# Antibody Fv mutations against an ACT domain-containing protein

The target was an ACT domain-containing protein from Steroidobacteraceae, possibly a single domain of it. The site covered several strands, nearby loops and a short stretch of helix.

Target sequence: MQVGNAAALRLKAVVEADPGALVRVLQFFQARNLIPRSVASERLGDEYLQIQIELDPTELADDGFRIVVSKINELPIVLAAVACD

Starting Fv: VH: EVQLQESGPSLVKPSQTLSLTCSVTGDSIKKNVWSWIRKFPGNKLEYMGYIGSEEFQKYHPSLKSRISITRDTSKNQYYLQLNSVTTEDTATYYCARGKLSYWGQGTSVTVSS VL: DIVLTQSPATLSVTPGDSVSLSCRASQSVRNYLHWYQQKSHESPRLLIKYASTLHSGIPSRFSGSGSGTDFTLSINSVETEDFGMYFCQQDYDKVITFGGGTKLEIK

Structures and binding effects were all computational predictions, not measurements. Numbering ran sequentially along each chain. Antibody residues are marked heavy or light, and unmarked ones belong to the target. Each variant was compared with the baseline, the best design so far.

## 1. Heavy Asn32

In CDR-H1, heavy p.Asn32Lys replaced a residue that grazed Leu44, Gly45 and Tyr48. The variant scored far below the baseline and could not be placed reliably. A long, charged side chain may not have fitted beside this target loop.

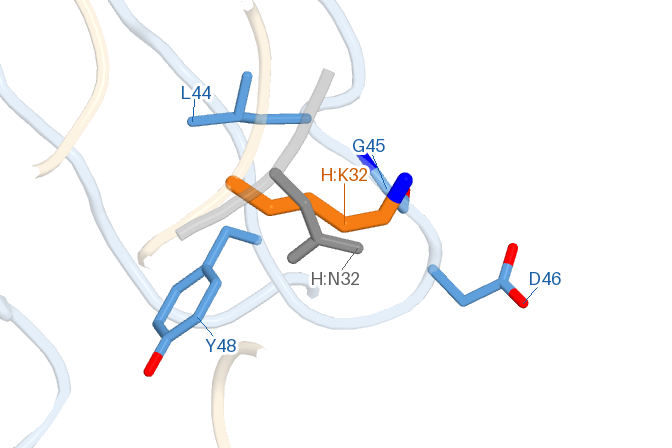
Heavy p.Asn32Lys overlaid on the baseline pose, with the old side chain gray, the new one orange and target Leu44, Gly45, Asp46 and Tyr48 blue. Here and below, any dashes link polar atoms that lie close in one sampled model; the text follows the consensus of the predictions, so the two can differ.

## 2. Light Tyr32, Tyr50 and Tyr92

Light p.Tyr32Leu and p.Tyr92Asp replaced two rings lying against Pro76, while light p.Tyr50Val removed one hydrogen-bonded to Glu16. The set was predicted to be strongly deleterious, with no dependable pose. Losing three aromatics probably cost too much contact surface.

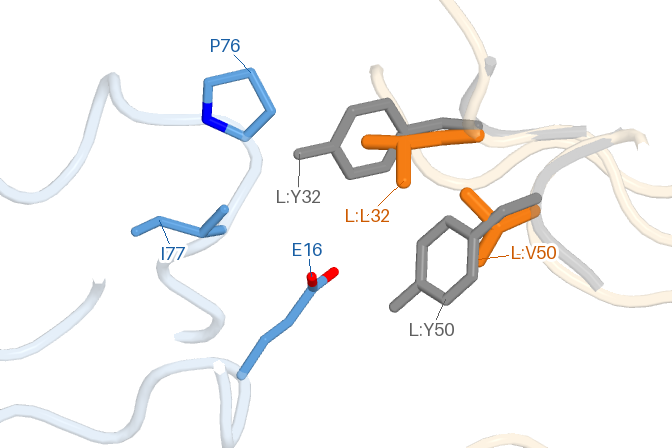
Light p.Tyr32Leu and p.Tyr50Val overlaid on the baseline pose, near Glu16, Pro76 and Ile77.

## 3. Heavy Glu55 and Lys99, light Arg30

Heavy p.Glu55Ile and p.Lys99Arg changed the salt-bridge partners of Lys12 and Glu16, respectively, and light p.Arg30Glu changed a residue skimming Pro76. The predicted effect was neutral. Heavy Ile55 rested against Lys12, heavy Arg99 kept the Glu16 bridge, and light Glu30 had no lasting contact. Nonpolar packing may have offset the lost charge pair.

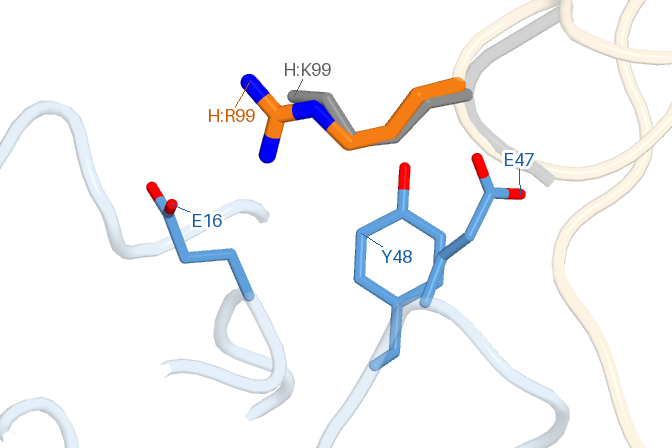
Heavy p.Lys99Arg with Glu16, Glu47 and Tyr48.

## 4. Heavy Gly98

Heavy p.Gly98Arg added a side chain where CDR-H3 brushed Glu47 and Tyr48. It scored far below the baseline, and its placement was uncertain. Arginine could in principle pair with Glu47, but there was probably too little room.

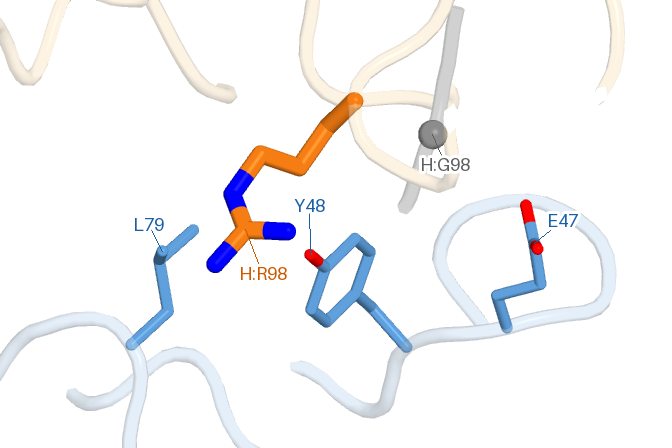
Heavy p.Gly98Arg overlaid on the baseline pose, near Glu47, Tyr48 and Leu79.

## 5. Heavy Gly52, Phe56 and Lys99

Heavy p.Gly52Val altered a position without steady contact, heavy p.Phe56Ile a ring covering Lys12, Ala13, Val14, Ala80 and Val82, and heavy p.Lys99Gln the salt-bridge partner of Glu16. Predicted to be beneficial, the set became the baseline.

Heavy Val52 now covered Val14, while heavy Ile56 kept Lys12 and Val82. Heavy Gln99 lost the bridge but retained its backbone hydrogen bond to Glu47, and heavy Tyr50 gained a bond to the Leu79 backbone. Two branched side chains may have fitted these strands better than one ring.

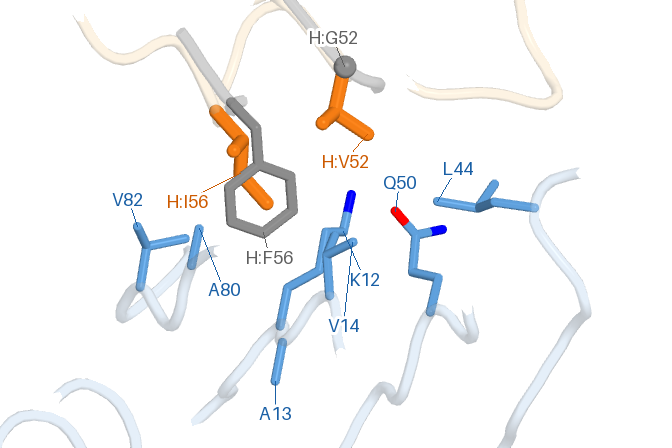
Heavy p.Phe56Ile and p.Gly52Val with Lys12, Val14, Ala80 and Val82.

## 6. Heavy Lys31, light Tyr50 and Lys94

Heavy p.Lys31Gly changed a residue bonded backbone-to-backbone with Gly45. Light p.Tyr50Phe removed the hydroxyl engaging Glu16, and light p.Lys94Tyr replaced a hydrogen-bond donor to the backbone of Asn73, Leu75 and Val78. The variant scored far below the baseline and lacked a trustworthy pose. Lost polar anchors were a plausible cause.

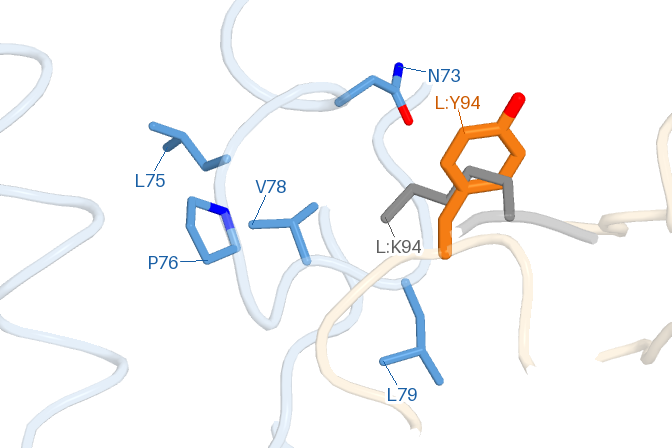
Light p.Lys94Tyr with Asn73, Leu75 and Val78.

## 7. Heavy Ser101, light Tyr32 and Lys94

Heavy p.Ser101Asn, light p.Tyr32Phe and light p.Lys94Arg changed the contacts with Glu47, Pro76 and the Asn73–Val78 backbone, respectively. The prediction was strongly deleterious, with no convincing placement. Arginine's broad tip may have fitted poorly where lysine's compact amine sat, though none of the mutations was isolated.

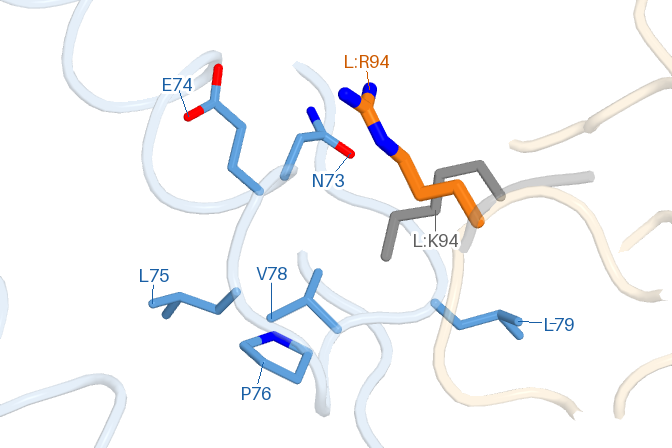
Light p.Lys94Arg with Asn73, Leu75 and Val78.

## 8. Heavy Val33 and Ile56, light Tyr92

Heavy p.Val33Arg replaced a residue nestled against Tyr48 and Leu79. Heavy p.Ile56Phe restored the ring beside Lys12 and Val82, and light p.Tyr92Asp removed one from Pro76. This combination scored far below the baseline, leaving the pose unresolved. Placing charges on two nonpolar patches was probably costly.

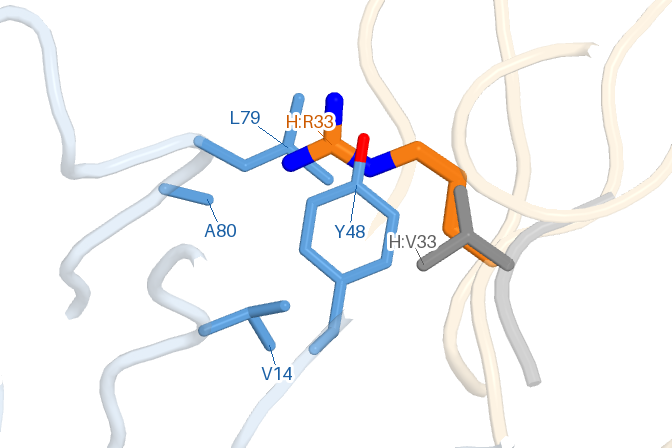
Heavy p.Val33Arg overlaid on the baseline pose, near Val14, Tyr48, Leu79 and Ala80.

## 9. Light Lys94

In CDR-L3, light p.Lys94Asp reversed the charge facing the backbone of Asn73, Leu75 and Val78. It was predicted to be strongly deleterious. Light Asp94 held no stable contact, consistent with a short carboxylate being unable to donate hydrogen bonds to carbonyl oxygens.

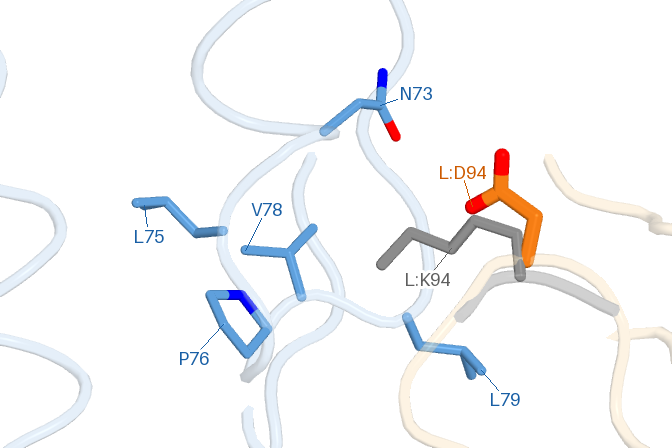
Light p.Lys94Asp with Asn73, Leu75 and Val78.

## 10. Heavy Val52

Heavy p.Val52Gly removed the CDR-H2 side chain covering Val14. The reversion scored far below the baseline and gave no reliable pose. Valine apparently mattered once heavy Phe56 was no longer there to cover Val14.

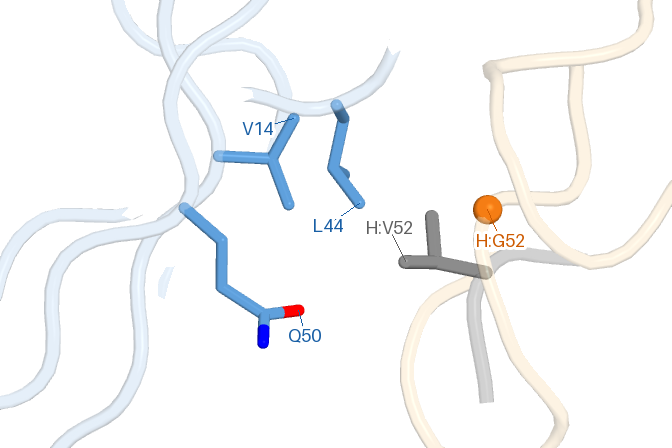
Heavy p.Val52Gly with Val14, Leu44 and Gln50.

## 11. Heavy Asn32, light Arg30

Heavy p.Asn32Gly and light p.Arg30Glu changed residues at the fringes of Leu44/Gly45 and Pro76, respectively. The pair was predicted to be strongly deleterious. Light Glu30 formed a salt bridge with target Arg24, and light Tyr32 moved from Pro76 to Asp18 and Ile77. Heavy Lys31 lost its Gly45 bond, and heavy Ile56 left Lys12. The Fv seemed to have shifted, giving up more than it gained.

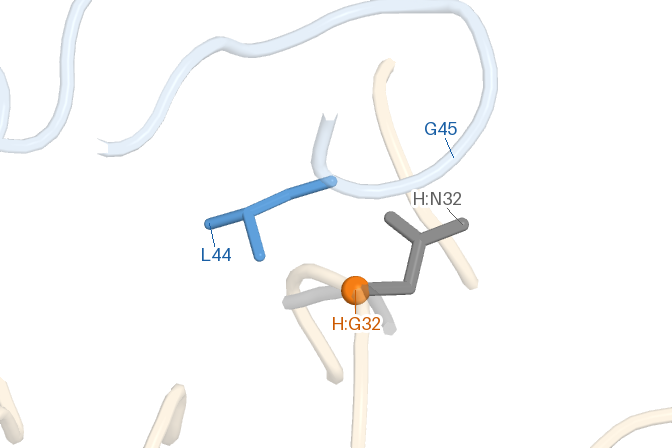
Heavy p.Asn32Gly with Leu44 and Gly45.

## 12. Light Tyr32

Light p.Tyr32Trp enlarged the CDR-L1 ring on Pro76. It scored below the baseline. Light Trp32 kept that contact and heavy Gln99 gained a bond to Glu16, but light Tyr50 stopped packing against Glu16 and light Lys94 lost its Leu75 bond. The larger ring may have displaced these neighbors.

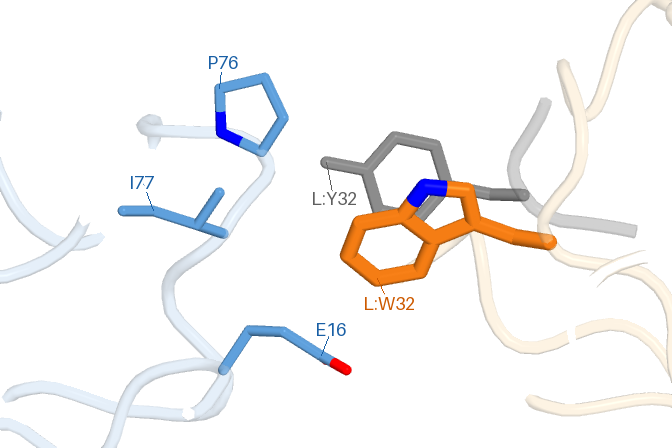
Light p.Tyr32Trp with Glu16, Pro76 and Ile77.

## 13. Heavy Lys30, light Asp91

Heavy p.Lys30Ser and light p.Asp91Ser removed charges in glancing contact with Leu44 and Pro76, respectively. The variant scored above the baseline and replaced it. Both serines remained marginal contacts, while heavy Gln99 gained a bond to the Glu47 backbone. Small neutral residues may have suited these nonpolar edges, but the contacts explained little.

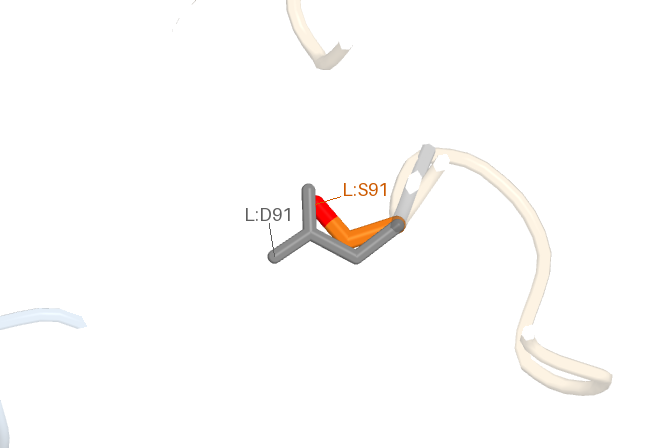
Light p.Asp91Ser, with no target residue near enough to draw.

## 14. Heavy Val52, Ser53 and Lys58

Heavy p.Val52Pro changed the Val14 contact, heavy p.Ser53Ala a residue just reaching Lys12, and heavy p.Lys58Asn one without steady contact. Together they were predicted to be strongly deleterious. Heavy Pro52 still covered Val14, while heavy Ala53 and heavy Asn58 grazed Gln50 and Leu79. The contacts did not explain the drop, although proline might have strained CDR-H2.

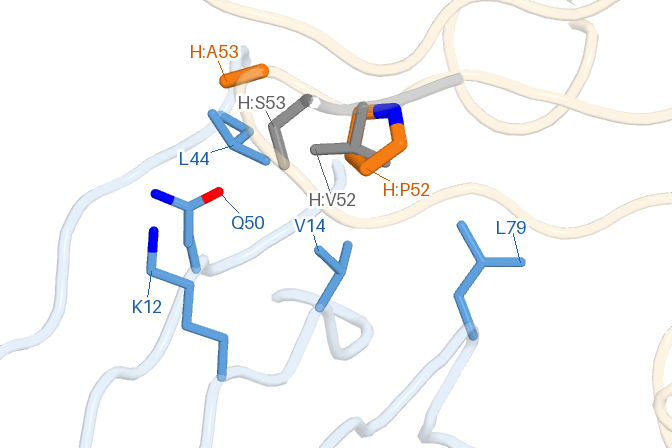
Heavy p.Val52Pro and p.Ser53Ala with Lys12, Val14 and Gln50.

## 15. Heavy Ser53

Heavy p.Ser53Asp placed an acid where serine had just reached Lys12. It was predicted to be beneficial and was carried forward. Heavy Asp53 formed a salt bridge with Lys12, heavy Glu55 gained one with Arg10, and heavy Ile56 reached Ala80. The extra negative charge probably complemented this basic patch.

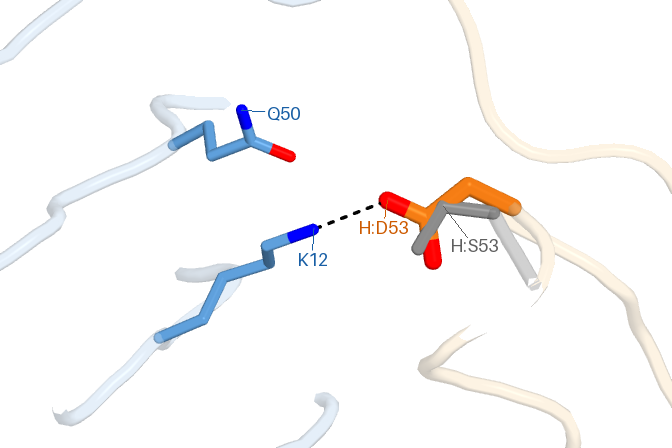
Heavy p.Ser53Asp with Lys12 and Gln50.

## 16. Heavy Ile29, Lys31 and Ser101

Heavy p.Ile29Val changed a residue without steady contact, while heavy p.Lys31Asp and p.Ser101Thr changed the hydrogen-bond partners of Gly45 and Glu47. The variant scored level with the baseline, which was retained. Both bonds survived, probably because the first used only backbone atoms and threonine kept a hydroxyl for the second.

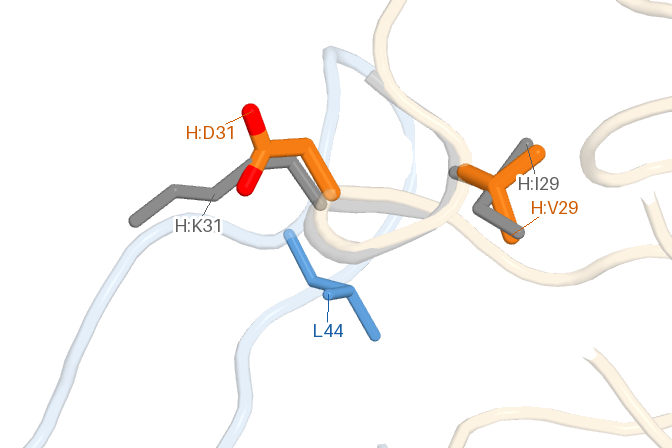
Heavy p.Lys31Asp and p.Ile29Val with Leu44.

## What the predictions favored

Variant 15 was the best overall, scoring far above the start with a confidently modelled interface. It carried heavy p.Lys30Ser, p.Gly52Val, p.Ser53Asp, p.Phe56Ile and p.Lys99Gln, plus light p.Asp91Ser.

Final Fv: VH: EVQLQESGPSLVKPSQTLSLTCSVTGDSISKNVWSWIRKFPGNKLEYMGYIVDEEIQKYHPSLKSRISITRDTSKNQYYLQLNSVTTEDTATYYCARGQLSYWGQGTSVTVSS VL: DIVLTQSPATLSVTPGDSVSLSCRASQSVRNYLHWYQQKSHESPRLLIKYASTLHSGIPSRFSGSGSGTDFTLSINSVETEDFGMYFCQQSYDKVITFGGGTKLEIK

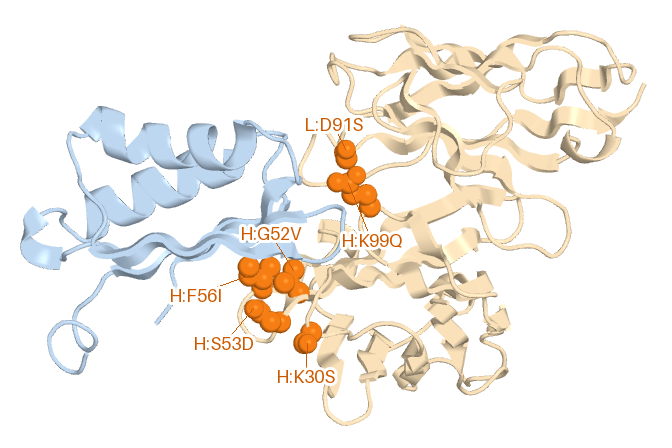
The final complex, with the target pale blue, the Fv pale orange and side chains differing from the start as orange spheres.

On the strands, the predictions favored acids at heavy 53 and 55 facing Lys12 and Arg10, and branched nonpolar residues at heavy 33, 52 and 56 covering Leu79, Val14 and Val82. Heavy Tyr50 bonded to the Leu79 backbone. Target Glu47 paired with heavy Gln99 and a small hydroxyl residue at heavy 101, and Gly45 with the backbone of heavy 31. The light chain supplied Lys94 for the Asn73, Leu75 and Val78 carbonyls, Tyr32 and Tyr92 for Pro76, and Tyr50 for Glu16.

The predictions argued against long basic residues at heavy 32 or 98, tryptophan at light 32, glycine at heavy 52 alongside heavy Ile56, and an acid at light 94. Evidence from combined mutations alone also cautioned against other replacements of light Lys94 and against charges at heavy 33 or light 92.